# Remodelling a nanobody against Escherichia coli YbeD

The target is the UPF0250 protein YbeD: MKTKLNELLEFPTPFTYKVMGQALPELVDQVVEVVQRHAPGDYTPTVKPSSKGNYHSVSITINATHIEQVETLYEELGKIDIVRMVL

The starting nanobody is: DVQLVESGGGLVQPGGSLRLSCAASGFTELINAMGWFRQAPGKEREFIGGITGINGRIYYAVSVKGRFTISRDNSKNTLYLQMNSLRPEDTAVYYCAAVVLRLGPPPVFDEYWGQGTLVTVSS

Here is the predicted structure of the unmutated complex.
């Protein structure tokens, strides 16, 4: 799904995804695996617990090269079973 | 500065319905996401559901899936929460939150929260 971001962003640009998911040890690895498929690189994601630890927020920043990459990552991150929302 | 204003809360009987609205204003860039949270007395704030503005995908917490519906009016930057089949356990202050993209090198996402609107489900 195309967005108006292609009118607002100049590529290449740092772009940060915040992925809310179940508080499970595999969440970070699954996020990185999806990101690596579409934006290969070295990543140091940060993880923040939320409320009684029922979910975690994973932040990962890519160097986005084109709008289709950004849009694809929103789609693919949202397909992860333990992800509650991609921000 | 970005402001979120919730409305539509009130007292309703079990089994009833309410529609909450969250109007966003004062932003200069793109709203990247909007969502609903709730907090009952003595409990942690709970994610209810939200929408990612970039692809329009809507998410729901398991506890409300099938009873609550999220929709958005793109022209007004307004998020709605239709709550059906309400239960006493749904009693809480409901908060709207938004993530706003601020352009620049690099783009940055800021979070904003509304003041909340009280929903009471009681006989």
């Amino acid at each position: 799904m195309k967005t108006k971001l292609n009118e607002l962003l100049e590529f290449p640009t740092p772009f940060t995804y915040k992925v809310m998911g179940q508080a499970l040890p595999e969440l970070v690895d699954q996020v990185v695996e999806v990101v690596q498929r579409h934006a290969p690189g070295d990543y140091t994601p940060t993880v923040k617990p939320s409320s009684k630890g029922n979910y975690h927020s994973v932040s990962i920043t890519i160097n986005a090269t084109h709008i289709e990459q950004v849009e694809t990552l929103y789609e693919e991150l949202g397909k992860i079973d333990i992800v509650r929302m991609v921000l | 500065d970005v402001q979120l204003v919730e409305s539509g809360g009130g007292l309703v009987q079990p089994g009833g319905s309410l529609r909450l609205s969250c109007a966003a204003s004062g932003f200069t860039e793109l709203i990247n996401a909007m969502g609903w949270f709730r907090q009952a007395p003595g409990k942690e704030r709970e994610f209810i559901g939200g929408i990612t503005g970039i692809n329009g995908r809507i998410y729901y917490a398991v506890s409300v899936k099938g009873r609550f519906t999220i929709s958005r009016d793109n022209s007004k930057n307004t998020l709605y929460l239709q709550m059906n089949s309400l239960r006493p356990e749904d009693t809480a202050v409901y908060y709207c939150a938004a993530v706003v993209l601020r352009l620049g090198p690099p783009p940055v996402f800021d979070e904003y929260w509304g003041q909340g609107t009280l929903v009471t489900v009681s006989s």

The site combines YbeD's helical Leu5, Leu8 and Tyr74 with a strand surface that includes Met20 and the last residues, Arg84 to Leu87. The binder's CDR2 lies against target Tyr74 and Met85, CDR3 reaches target Pro14 and Leu87, and CDR1 and the framework add contacts. Numbering is sequential along each chain, with no antibody scheme, and every replacement is in the binder. All structures and outcomes are computed, and none has been checked by experiment.

## 1. Val99Trp

Val99 in CDR3 rests against target Leu87. If you make it tryptophan, predicted binding goes up slightly, and this becomes the baseline. The indole keeps that contact and may cover the leucine more fully, although binder Glu111 loses its salt bridge to target Lys18.

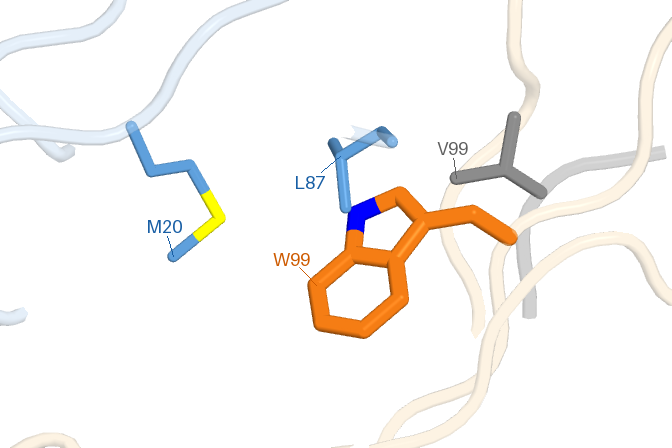
Val99Trp, with the old side chain gray, the new one orange, and target Met20 and Leu87 blue. Each close-up shows one of several predicted models, with close polar atoms joined by dashes; only those that persist from model to model count as bonds in the text.

## 2. Ile54Val

Ile54 in CDR2 touches target Thr3, Leu5 and Tyr74. If Ile54Val goes ahead, predicted binding matches the baseline, which stays. Valine reaches the same residues, so the extra carbon appears dispensable.

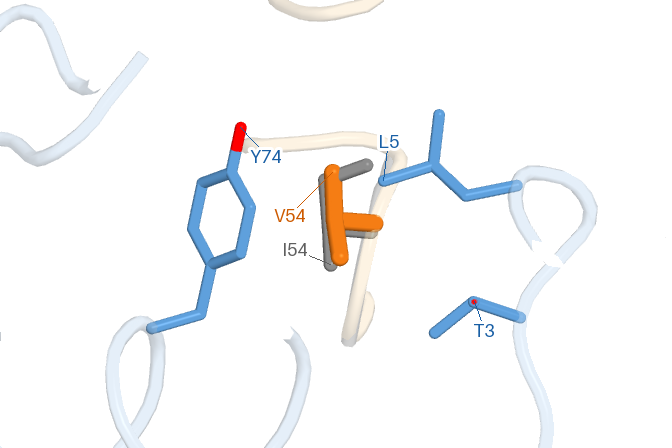
Ile54Val beside target Thr3, Leu5 and Tyr74.

## 3. Leu30Asp

Leu30 in CDR1 leans on target Leu8. With Leu30Asp, the nanobody is expected to bind much as before, and leucine stays. Aspartate finds no lasting partner, the binder shifts, and its Arg57 leaves target Gly78. New contacts, including a hydrogen bond from binder Glu44 to target Asn54, may compensate.

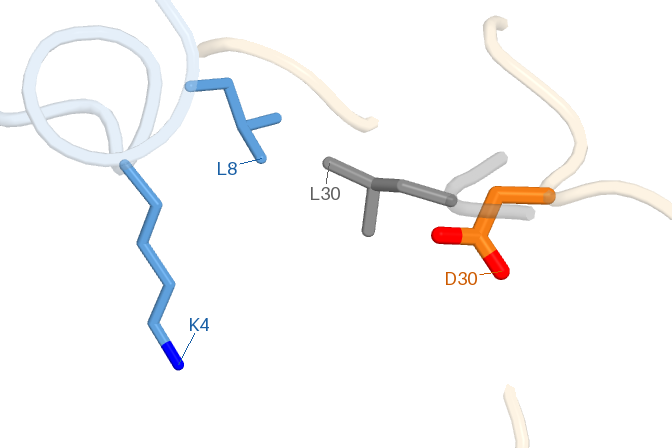
Leu30Asp with target Lys4 and Leu8.

## 4. Gly53Ser

Gly53 in CDR2 has no persistent contact with YbeD. Gly53Ser is predicted to benefit binding and joins the baseline. Serine has no regular partner either, so contacts do not explain the gain. It may restrict a flexible loop.

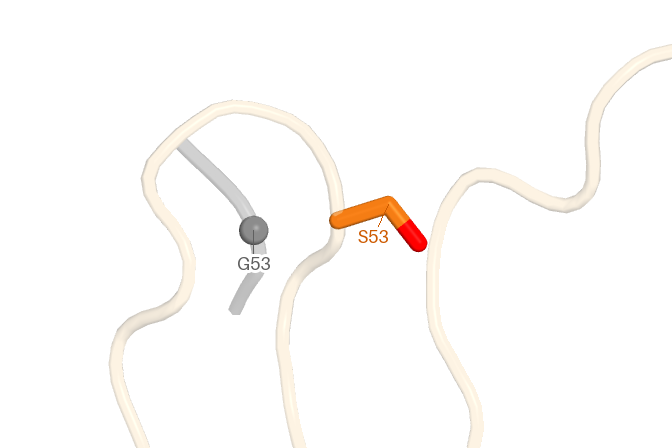
Gly53Ser, with no target residue near enough to draw.

## 5. Tyr59Phe

Tyr59 in CDR2 lies against target Met85, and this step removes its hydroxyl. The computed outcome is no real change, so tyrosine remains. Phenylalanine meets target Gly78, Arg84 and Met85, suggesting that the ring suffices.

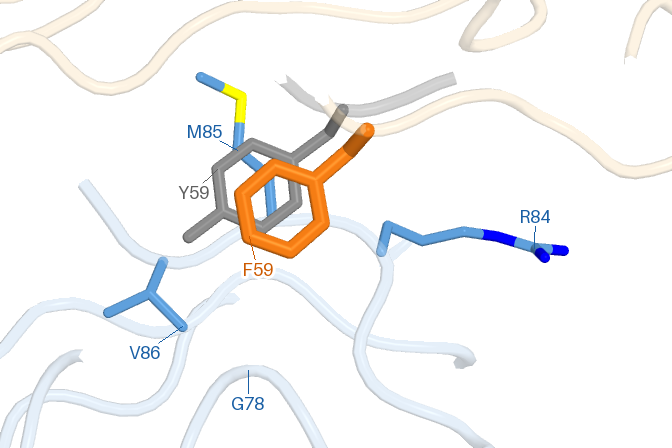
Tyr59Phe beside target Gly78, Arg84, Met85 and Val86.

## 6. Trp99Val and Phe109Gly

Both CDR3 rings touch target Leu87, and Phe109 also meets target Lys18. Replacing them with valine and glycine seems to hurt predicted binding severely, and the pair is dropped. Val99 still reaches the leucine and the Gly109 backbone hydrogen-bonds to the lysine, but the binder shifts. Lost hydrophobic bulk is a plausible cause, though this step cannot apportion the blame.

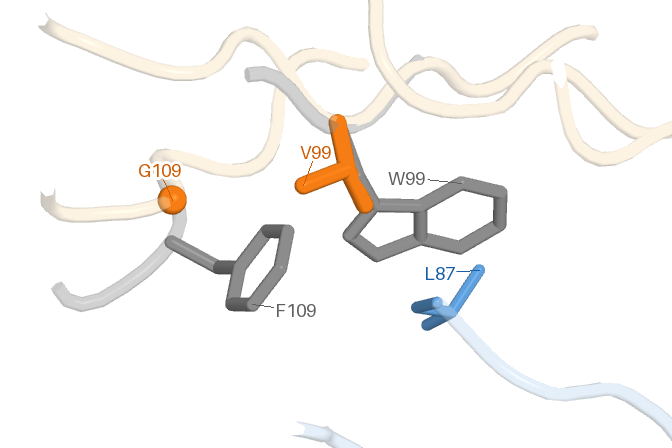
Trp99Val and Phe109Gly near target Leu87, with the old binder laid onto the new pose.

## 7. Trp99Phe

Trp99 sits on target Leu87. If you put phenylalanine there, modelled binding goes down, so tryptophan stays. The smaller ring keeps the contact but probably fills the space less well. Binder Thr52 also loses its hydrogen bond to the backbone of target Val86.

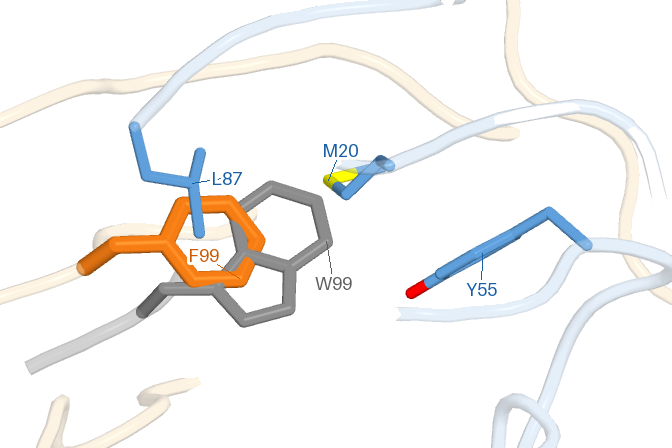
Trp99Phe with target Met20, Tyr55 and Leu87.

## 8. Arg57Trp

Arg57 in CDR2 lies over target Gly78 and hydrogen-bonds to the backbone there and at target Glu75. If it becomes tryptophan, the baseline remains the better predicted binder by far. The indole touches target Gly78 and Lys79 without those bonds, the binder moves, and framework Phe37 leaves target Met20 and Tyr55. This helix end seems to suit a flexible donor better than a bulky ring.

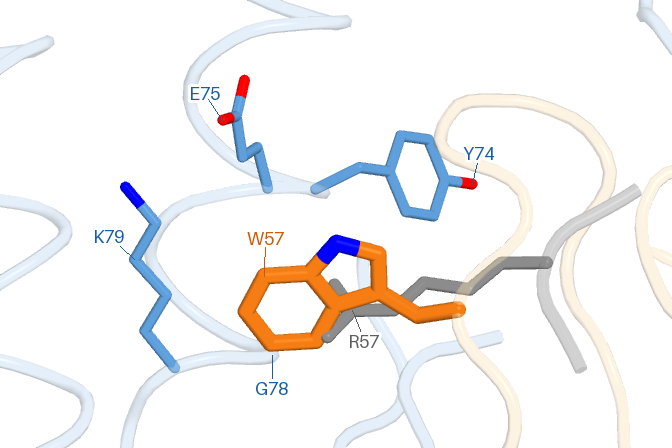
Arg57Trp beside target Tyr74, Glu75, Gly78 and Lys79.

## 9. Ile54Tyr

Binder Ile54 now contacts target Leu5 and Tyr74. With tyrosine, the nanobody is expected to bind just as before, and the baseline stands. The ring keeps both partners and adds target Thr3, while binder Thr52 and Arg57 lose hydrogen bonds. The position apparently tolerates several sizes.

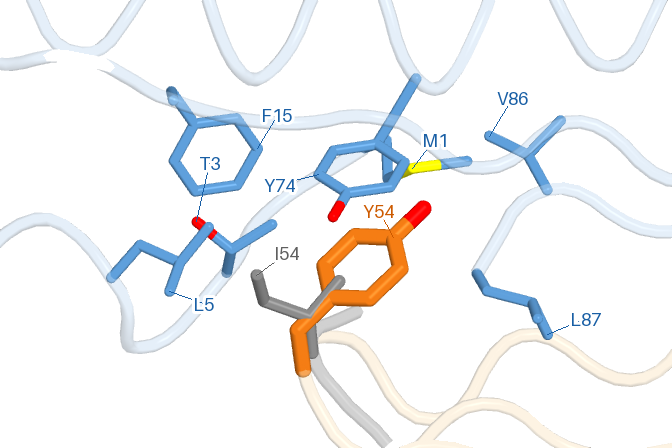
Ile54Tyr among target residues including Thr3, Leu5 and Tyr74.

## 10. Gly56Asp and Phe109Gln

Gly56 in CDR2 has no lasting target contact, while Phe109 rests on target Lys18 and Leu87. Together, the replacements are predicted to be beneficial, and both enter the baseline. Asp56 finds no regular partner, and Gln109 hydrogen-bonds to the backbone of target Leu87. CDR1 gains contacts with target Leu5, Leu8 and Tyr74, while CDR2 loses some hydrogen bonds. The loops may settle more favorably overall, but neither replacement can be credited alone.

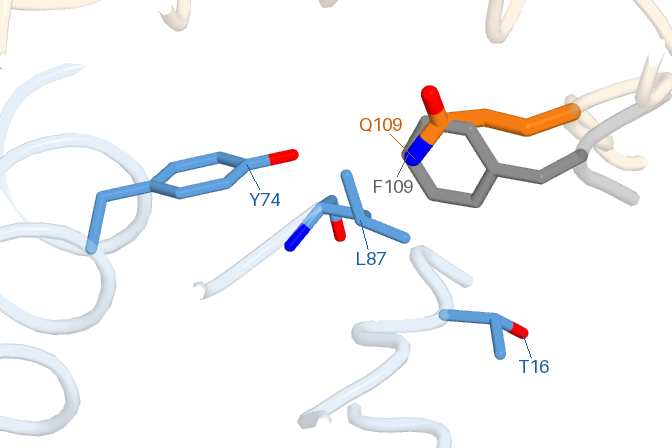
Phe109Gln near target Thr16, Tyr74 and Leu87, with the old binder laid onto the new pose.

## 11. Pro107Ser

Pro107 in CDR3, which touches target Leu9, becomes serine. The computed outcome is a slight decline, so proline stays. Serine meets target Phe15 and hydrogen-bonds with target Thr16, but those CDR1 contacts disappear. Proline's rigidity may be worth a little more than the added bonds.

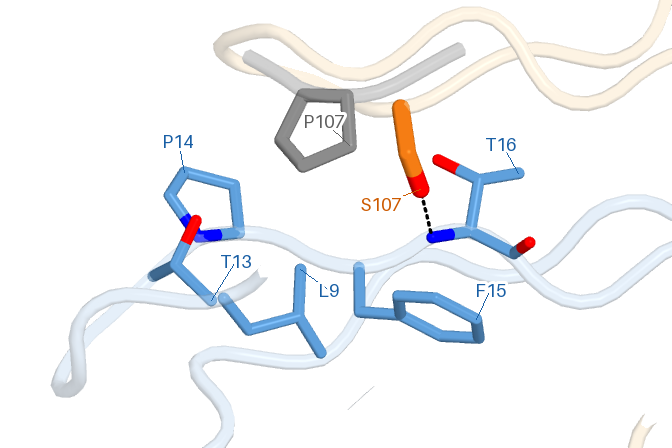
Pro107Ser with target Leu9 and Thr13 through Thr16.

## 12. Trp99Val

Trp99 still lies against target Leu87. Returning it alone to valine seems to hurt modelled binding, and the baseline holds. Valine keeps the contact, but framework Phe37 and Glu44 lose their packing against target Met20 and Lys52, respectively. As with phenylalanine, a smaller side chain probably covers this surface less well.

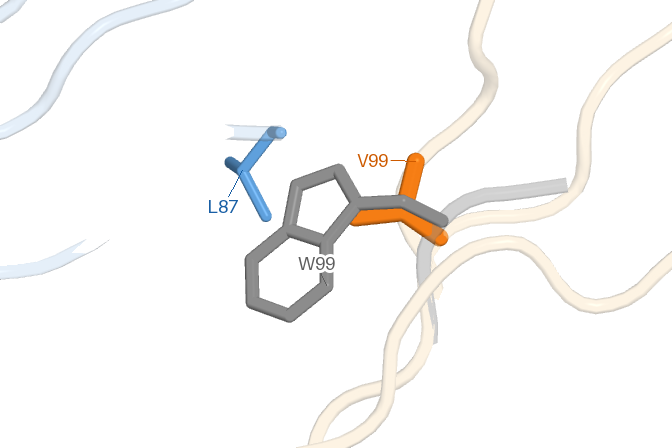
Trp99Val beside target Leu87.

## 13. Gln109Ile

Gln109 hydrogen-bonds to the backbone of target Leu87. If you make it isoleucine, predicted binding stays put, and glutamine is retained. Isoleucine trades the bond for packing against target Lys18, so that bond looks replaceable.

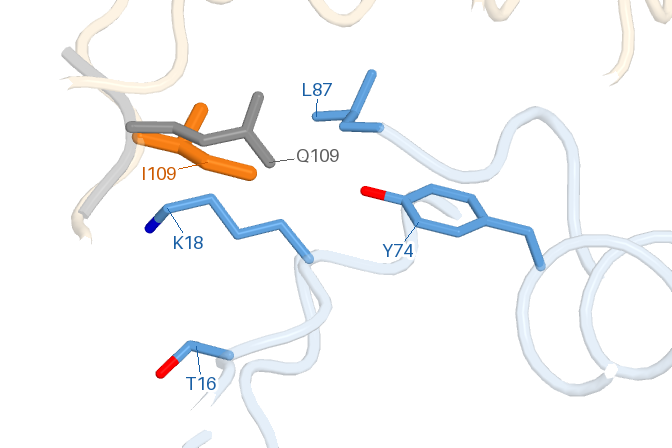
Gln109Ile with target Thr16, Lys18, Tyr74 and Leu87.

## 14. Ile51Asp

Ile51 in CDR2 only grazes target Met85. If Ile51Asp goes ahead, predicted binding falls far below the baseline, which is kept. Aspartate makes no lasting contact, and CDR1 lets go of target Leu5, Leu8 and Tyr74. This position usually faces a nanobody's core, so a buried charge may disturb the support for the loops.

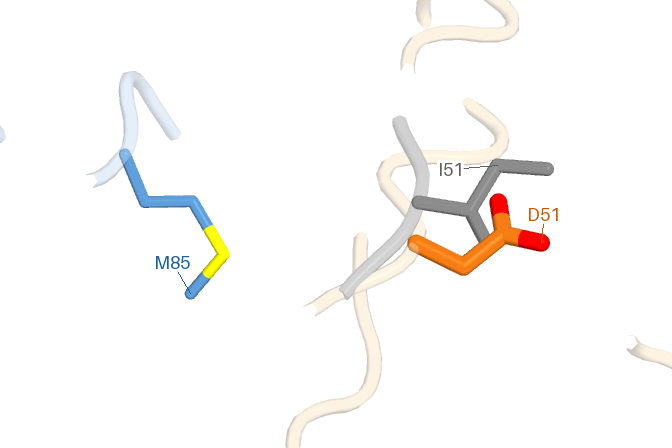
Ile51Asp near target Met85.

## 15. Asn55Arg and Tyr59Ser

In CDR2, Asn55 brushes target Tyr74 and Glu75, while Tyr59 lies on target Arg84 and Met85. With both replacements, the nanobody is expected to bind less tightly, and neither is kept. Arg55 packs against the residues asparagine brushed, and Ser59 exchanges ring packing for a hydrogen bond to the backbone of target Arg84. Losing the ring could explain this, since phenylalanine is tolerated, but the arginine may also contribute.

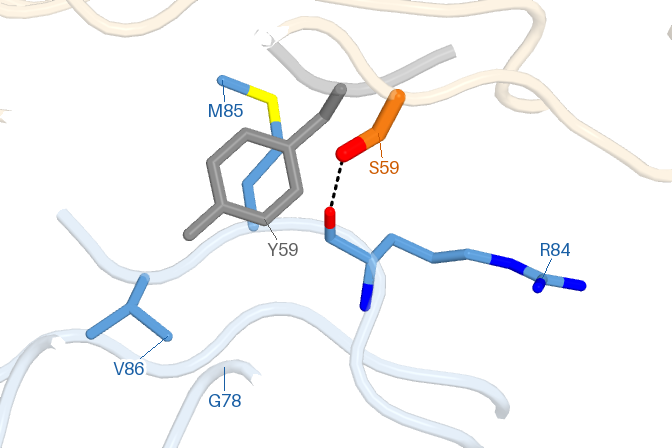
Tyr59Ser beside target Gly78, Arg84, Met85 and Val86.

## 16. Asn32Val

Asn32 in CDR1 hydrogen-bonds to target Tyr74. Asn32Val seems not to matter for predicted binding, so asparagine stays. Valine has no consistent partner, suggesting that the bond is minor or is offset by new packing, such as binder Ala33 against target Leu87.

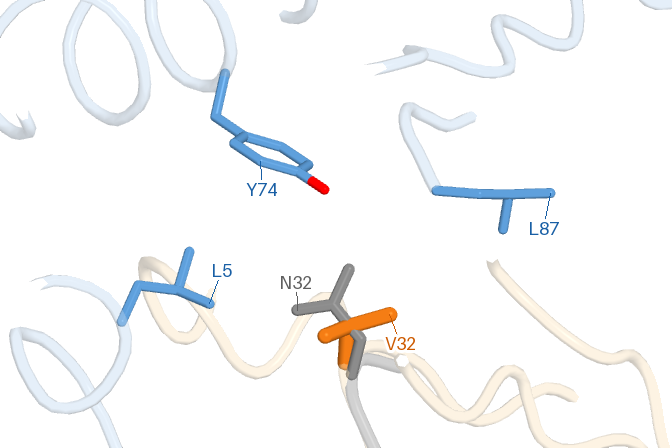
Asn32Val with target Leu5, Tyr74 and Leu87.

## The resulting design and what YbeD wants

The best design carries Gly53Ser, Gly56Asp, Val99Trp and Phe109Gln: DVQLVESGGGLVQPGGSLRLSCAASGFTELINAMGWFRQAPGKEREFIGGITSINDRIYYAVSVKGRFTISRDNSKNTLYLQMNSLRPEDTAVYYCAAWVLRLGPPPVQDEYWGQGTLVTVSS

It is predicted to bind far better than the start, with moderate confidence in the modelled interface.

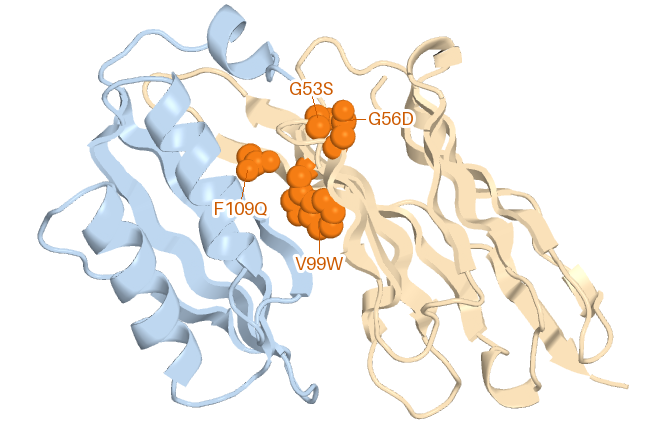
The final complex, with YbeD pale blue, the binder pale orange and the changed side chains as orange spheres.

The predictions favor a largely hydrophobic interface, with tryptophan at binder position 99 against target Leu87, arginine at 57 bonding to the backbone of target Gly78, and probably an aromatic ring at 59 over target Arg84 and Met85. Framework Phe37 and Phe47 cover target Met20, though neither is varied. The predictions also favor residues that may shape the binder's loops: Ile51, Ser53 and, slightly, Pro107. Asp56 and Gln109 are supported as a pair, with isoleucine doing as well at 109.

Binder positions 30, 32 and 54 tolerate the replacements tried. The models argue against shrinking position 99, especially while stripping the side chain from 109, and against tryptophan at 57 or aspartate at 51.